User: The target is a DUF2000 family protein from Providencia huaxiensis.

Target sequence: MIFNPAEHRCAIVVNQDLSNGLVMNAASVIGVSLGNKVNNIVGEDLNSTDNINYPGVIYVPLPILKSPEQYIKEIEVAALKVNEIYVIPFRVC

Starting minibinder: DRLLALAVVFPKNNKEIAKMIVNEVSVYAGSPLIYDGDEDAELKALIEKSDKSEAEKKFLIAWLSQ

This is the structural model for those sequences.
Amino acid sequence: MIFNPAEHRCAIVVNQDLSNGLVMNAASVIGVSLGNKVNNIVGEDLNSTDNINYPGVIYVPLPILKSPEQYIKEIEVAALKVNEIYVIPFRVC
Amino acid sequence: DRLLALAVVFPKNNKEIAKMIVNEVSVYAGSPLIYDGDEDAELKALIEKSDKSEAEKKFLIAWLSQ
């Protein structure tokens, strides 16, 4: 998928029952996938006048939202029916 | 088998997924970028009539105005 900031939005929805440590881990893991799978969601690198390169980061809002697991599953099912929507689920056994 | 998180990348003009997201979620963390765009009246009304906190309503309305 190619991200267009004029045409697209993104969000992460986390399971509301997770501890803060698990939320940070889950959001980080899924954020790595977003940067790898969604073209143009990571901004340009910044090069300083001293020749120091700072890697780009996401340049659009990425809200962290929460809901019960069942609602996240309902969002996933609805999103998968639409070709223009890209989803990245993070599951554990 | 547990679903811990879901990332969703969706078109701004897909009101149905936007409604589903704002109906079913609370805000955990995020600071919206300041954006001076047109509000979607239907999405705004949906958020305003919800039982979310005023801070959550303000955040979601700002996010969906981008």
């Amino acid at each position: 998928m190619i991200f267009n900031p004029a045409e697209h939005r993104c969000a992460i929805v986390v399971n509301q029952d997770l501890s803060n440590g698990l939320v940070m881990n889950a959001a980080s893991v899924i954020g790595v996938s977003l940067g790898n799978k969604v073209n143009n969601i990571v901004g340009e690198d910044l090069n300083s006048t001293d020749n120091i390169n700072y890697p780009g980061v996401i340049y659009v809002p990425l809200p962290i939202l929460k809901s019960p697991e069942q609602y996240i599953k309902e969002i996933e099912v609805a999103a998968l029916k639409v070709n223009e929507i890209y989803v990245i689920p993070f599951r554990v056994c | 088998d547990r679903l811990l998180a879901l990332a969703v990348v969706f078109p701004k003009n897909n009101k149905e997924i936007a409604k589903m997201i704002v109906n079913e979620v609370s805000v955990y963390a995020g600071s919206p970028l300041i954006y001076d765009g047109d509000e979607d009246a239907e999405l705004k009304a949906l958020i305003e009539k919800s039982d979310k906190s005023e801070a959550e309503k303000k955040f979601l309305i700002a996010w969906l105005s981008q």

Expert: All structures and binding effects here are computed predictions, not laboratory measurements.

User: The first step is V25->K, at a binder loop residue resting against target V13, L65 and S67. Which way does predicted affinity move?

Expert: Downward, so the starting sequence remains the working design. K25 leaves those residues for target Y71. A charged side chain probably fits poorly beside nonpolar V13 and L65.

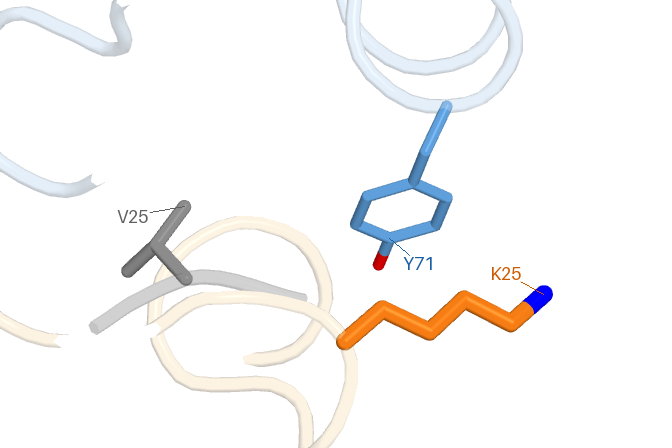
V25->K near target Y71, with the old binder overlaid on the new pose, the old side chain gray, the new one orange and target residues blue. The close-ups each come from a single predicted structure, whose polar contacts are dashed; a bond that most other predictions lack is treated as absent in the text.

User: Binder L6, in the first strand, touches target I72, I75, E76 and P89. Would L6->M outcompete the working design?

Expert: Plausibly not; they are predicted to be evenly matched, and L6 stays. Methionine keeps those contacts and adds target V87, suggesting that either hydrophobic side chain fills the site adequately.

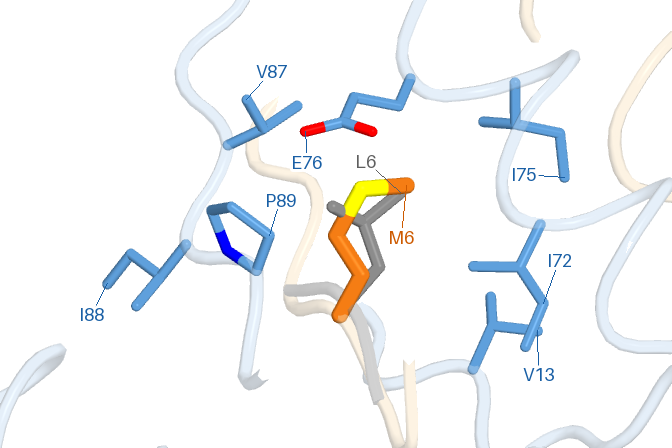
L6->M among target I72, I75, E76, V87 and P89.

User: Binder K12 contacts the target from P5 to R9, V27 grazes target I64 to K66, A29 pairs with target I64, and L33 touches target P61. Would binding suffer with K12->S, V27->Q, A29->Q and L33->K?

Expert: Yes, predicted binding suffers, and the set is dropped. S12 still hydrogen-bonds to the target but loses P5 and A6, while Q27, Q29 and K33 make no lasting contact. The binder's second strand may loosen, though no single mutation can be blamed.

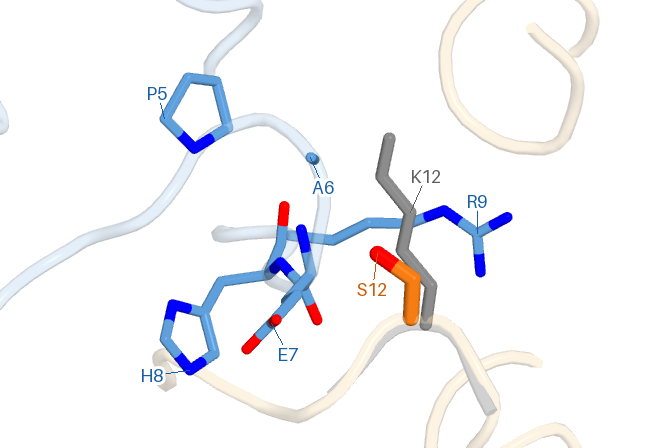
K12->S beside target P5 through R9.

User: Next come L3->H, F10->D, K12->Y and I21->W. On the target, L3 touches residues including I72 and P89, F10 touches R9 and I85, K12 spans P5 to R9, and I21 meets I75. Is this a predicted improvement?

Expert: No, a setback, so none is kept. D10 gains a salt bridge to target R9 and W21 reaches target V13 and L65, but H3 loses target I72 and P89, and Y12 loses hydrogen bonds to target P5 and R9. Together, the losses may outweigh the gains.

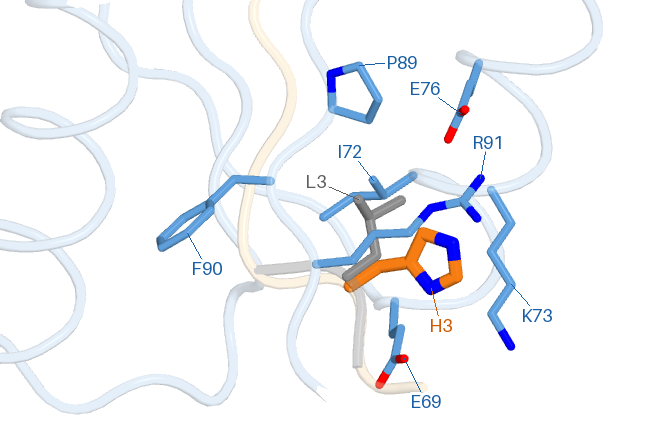
L3->H near target E69, I72, K73, P89 and R91.

User: In the binder's first strand, L4 touches target L18, F90 and V92; A5 touches target V14; V9 touches target M1, F3 and C10; and F10 touches target R9 and I85. Does combining L4->Y, A5->L, V9->L and F10->L outperform the working design?

Expert: No, it is predicted to underperform and is set aside. Y4 keeps the same partners, L5 and L9 gain some, and L10 stops packing against target R9. Extra bulk may strain the strand's fit, but the individual effects are unresolved.

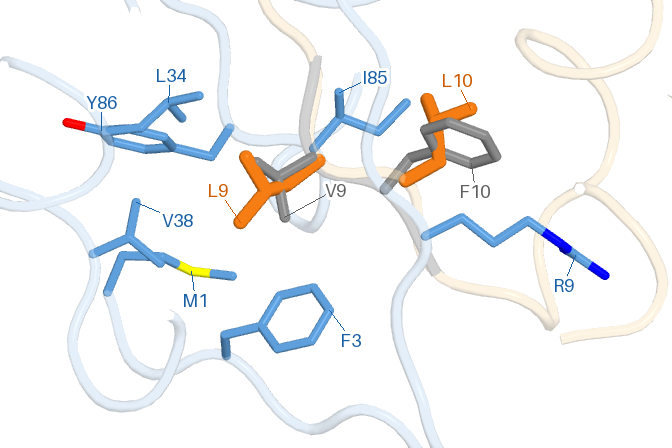
V9->L and F10->L with target M1, F3, R9, V38, I85 and Y86.

User: Binder A5 touches target V14, E24 lies by target Y71 and E74, A29 meets target I64, and L64 meets target R9. Where does predicted affinity go with A5->S, E24->D, A29->I and L64->E?

Expert: Down, so the working design stands. S5 adds target A26 and the D24 backbone bonds to target S67, while I29 and E64 keep only backbone bonds. Lost packing and a polar serine in nonpolar surroundings could both contribute.

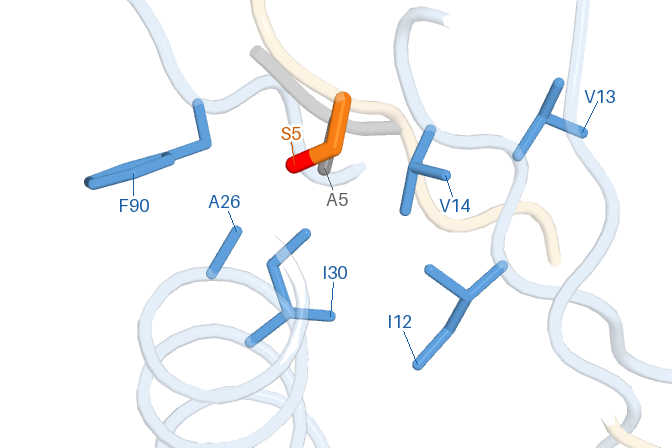
A5->S near target V14, A26, I30 and F90.

User: Binder E24, in the first helix, rests on target Y71, close to the like charge of target E74. Would E24->Y outcompete the working design?

Expert: Yes, the predictions suggest it would, and Y24 is carried forward. It lies against target Y71, E74 and I75, hydrogen-bonds to E74, and bonds through its backbone to target S67. The ring probably replaces charge repulsion with useful packing.

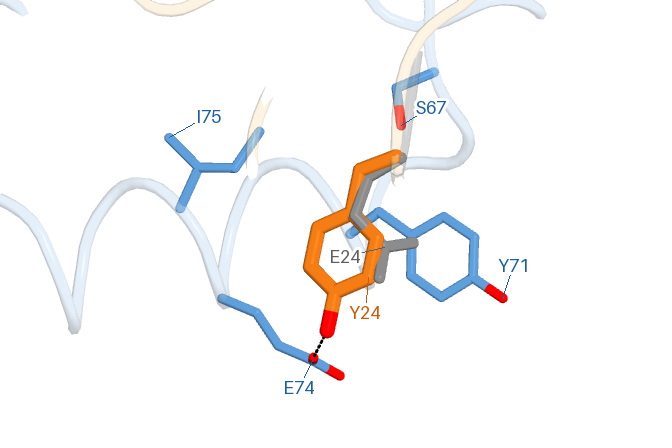
E24->Y with target S67, Y71, E74 and I75.

User: Binder R2 forms a salt bridge with target E69 and pairs with the backbone of target V92. Would R2->L hurt binding?

Expert: No, predicted binding holds steady, and R2 stays. Leucine keeps the backbone pairing and rests against target E69, so the salt bridge appears dispensable.

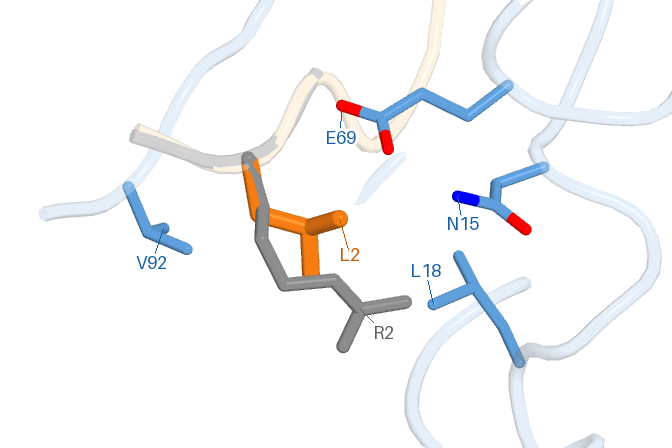
R2->L near target N15, L18, E69 and V92.

User: Binder I34 sits in a loop without persistent target contact. Does I34->Y outperform the working design?

Expert: No, they are predicted to perform alike, so I34 remains. Tyrosine does not engage the target either, which probably explains the tie.

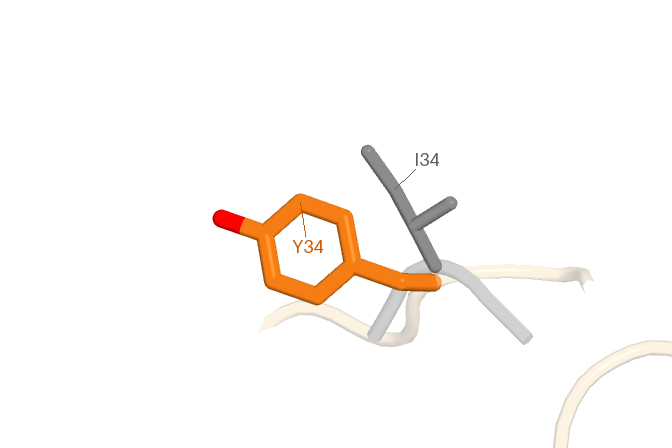
I34->Y, with no target residue near enough to draw.

User: Binder F10 lies against target R9 and I85. Which way does F10->Y move predicted affinity?

Expert: Downward, and F10 is retained. Tyrosine has the same partners, so its own contacts do not explain the drop. Hydrogen bonds lost elsewhere, including binder A29 to target I64, might contribute.

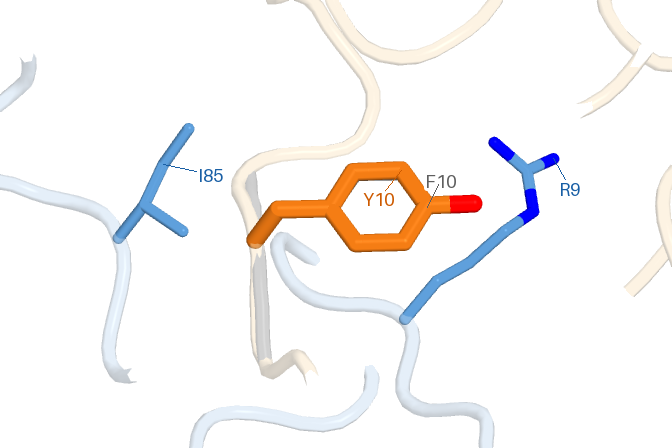
F10->Y beside target R9 and I85.

User: Binder W63, in the third helix, covers target R9, A11, P63 and L65. Would W63->F outcompete the working design?

Expert: No, it is expected to lose, so W63 stays. Phenylalanine gains target C10 and a backbone bond to R9 but no longer reaches L65. The larger tryptophan ring probably covers this patch better.

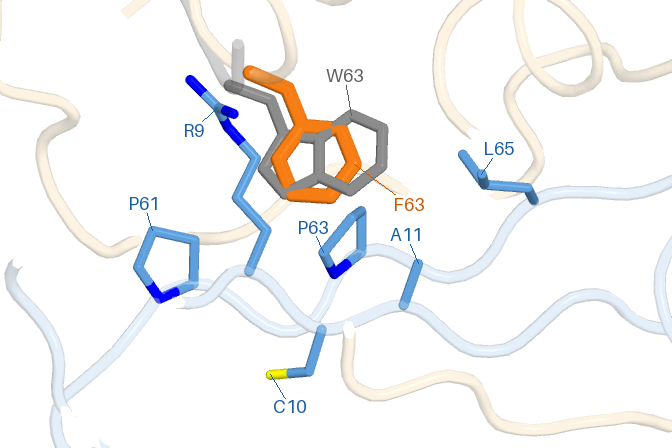
W63->F with target R9, C10, A11, P63 and L65.

User: Binder Y28, in the second strand, touches target V14, V23, I64, L65 and K66 and hydrogen-bonds to target N20. Would binding suffer with Y28->D?

Expert: Yes, modelled binding suffers, and Y28 is kept. Aspartate forms a salt bridge with target K66 but gives up the other partners, including backbone pairing with I64. A charge pair apparently cannot replace the ring's packing.

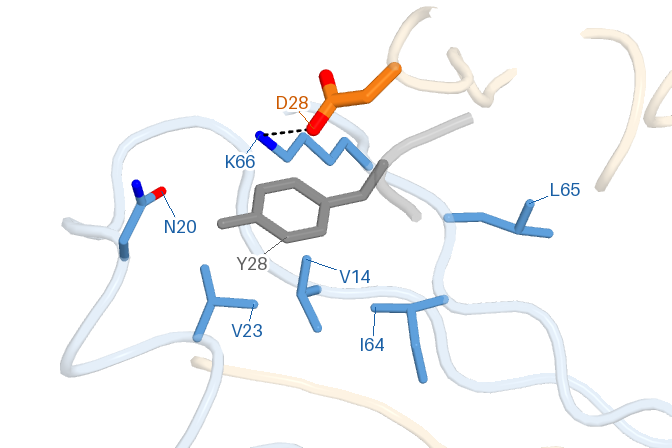
Y28->D near target N20, V23, I64, L65 and K66.

User: Binder R2 bridges to target E69, V8 pairs with target A11, V25 touches target V13 and L65, and the Q66 backbone bonds to target R9. Are R2->L, V8->I, V25->A and Q66->M together a predicted improvement?

Expert: Yes, an improvement, and all four enter the working design. L2 touches target V92, I8 nestles against target A11, I85 and V87, A25 keeps target L65, and M66 reaches target P61. Added hydrophobic packing plausibly helps. R2->L alone makes little difference, and the other mutations' shares cannot be separated.

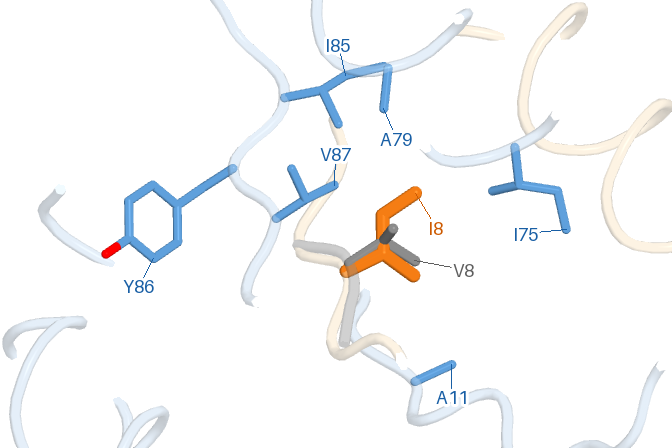
V8->I among target A11, I75, A79, I85 and V87.

User: Binder S26, in the second strand, touches target K66 and pairs with its backbone. Does S26->H outperform the working design?

Expert: Yes, it is predicted to outperform, and H26 is adopted. Histidine makes the same kinds of contact with target K66, so the contacts leave the gain unexplained.

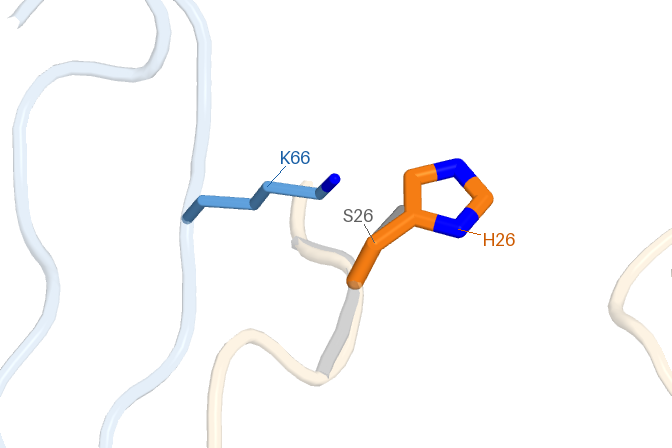
S26->H beside target K66.

User: Binder L6 sits in the patch around target I72 and V87, while binder P11, H26 and M66 touch target E84, K66 and P61, respectively. Where does predicted affinity move with L6->M, P11->H, H26->W and M66->Q?

Expert: Downward, so the set is discarded. M6 keeps its partners, H11 trades target E84 for E7 and H8, W26 adds target Y71, and Q66 loses target P61. Given the earlier tie for L6->M, the cause probably lies among the other three.

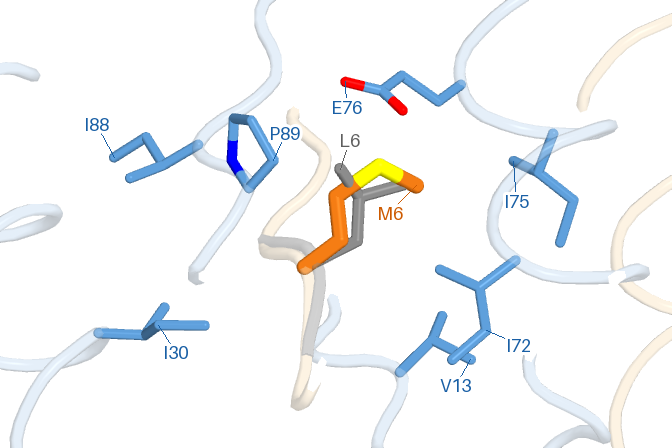
L6->M near target V13, I72, I75, E76 and P89.

User: Binder L6 still touches target I72, I75, E76, V87 and P89. Would L6->M alone outcompete this working design?

Expert: Plausibly not; the predictions are again evenly matched, and L6 stays. Methionine preserves those contacts, and the tie supports attributing the previous step's loss to its companion mutations.

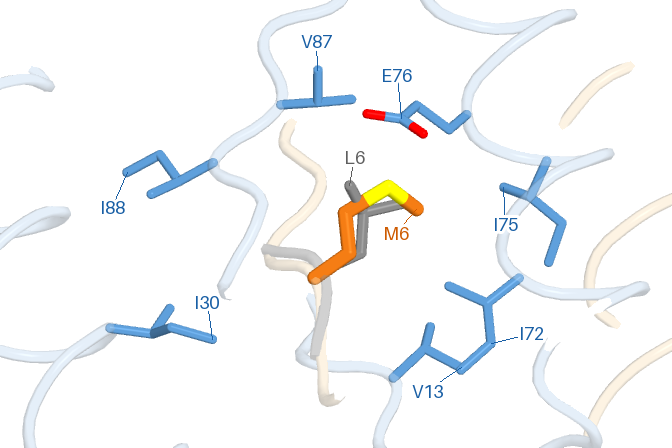
L6->M with target I30, I72, I75, E76 and V87.

User: Binder Y28 hydrogen-bonds to target N20 and lies against target V23, I64, L65 and K66. Would binding suffer with Y28->K?

Expert: Yes, predicted binding suffers greatly, so Y28 remains. Lysine holds no stable target contact. It lacks the ring and may also be repelled by target K66, with which aspartate can at least pair.

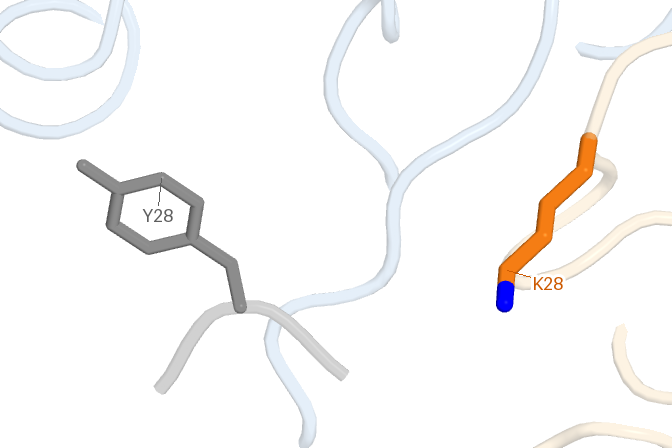
Y28->K, with the old binder overlaid on the new pose and no target residue near enough to draw.

User: Which design is best overall?

Expert: The one carrying R2->L, V8->I, E24->Y, V25->A, S26->H and Q66->M. It is predicted to bind far better than the start, with a confidently modelled interface.

Final sequence: DLLLALAIVFPKNNKEIAKMIVNYAHVYAGSPLIYDGDEDAELKALIEKSDKSEAEKKFLIAWLSM

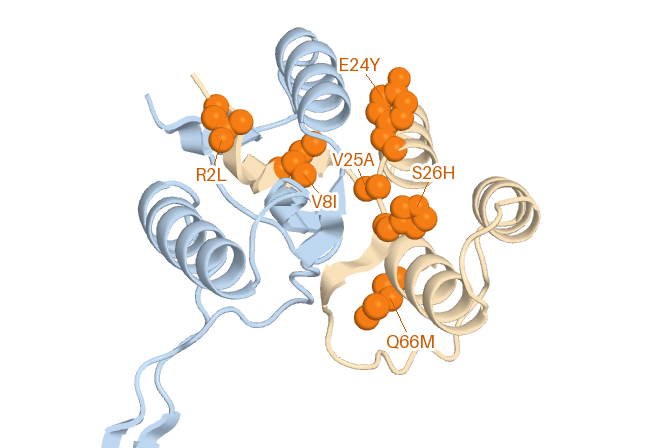
The final complex, with the target pale blue, the binder pale orange and side chains that differ from the start as orange spheres.

User: What does this target want from a binder?

Expert: The predictions favor a largely hydrophobic first strand, binder positions 2 to 10, whose backbone pairs with target R9 to N15 on one side and Y86 to V92 on the other. Position 6 accepts leucine or methionine, isoleucine fits at 8, and phenylalanine is preferred over tyrosine at 10.

Elsewhere they favor aromatic binder residues: Y24 against target Y71, E74 and I75; H26 beside target K66; Y28 by target N20, V23 and I64; and W63 across target A11, P63 and L65.

They disfavor lysine at binder position 25, either charge at 28 and a smaller ring at 63. Less certainly, since those mutations come in groups, they disfavor enlarging several first-strand residues at once or trading nonpolar packing for polar side chains.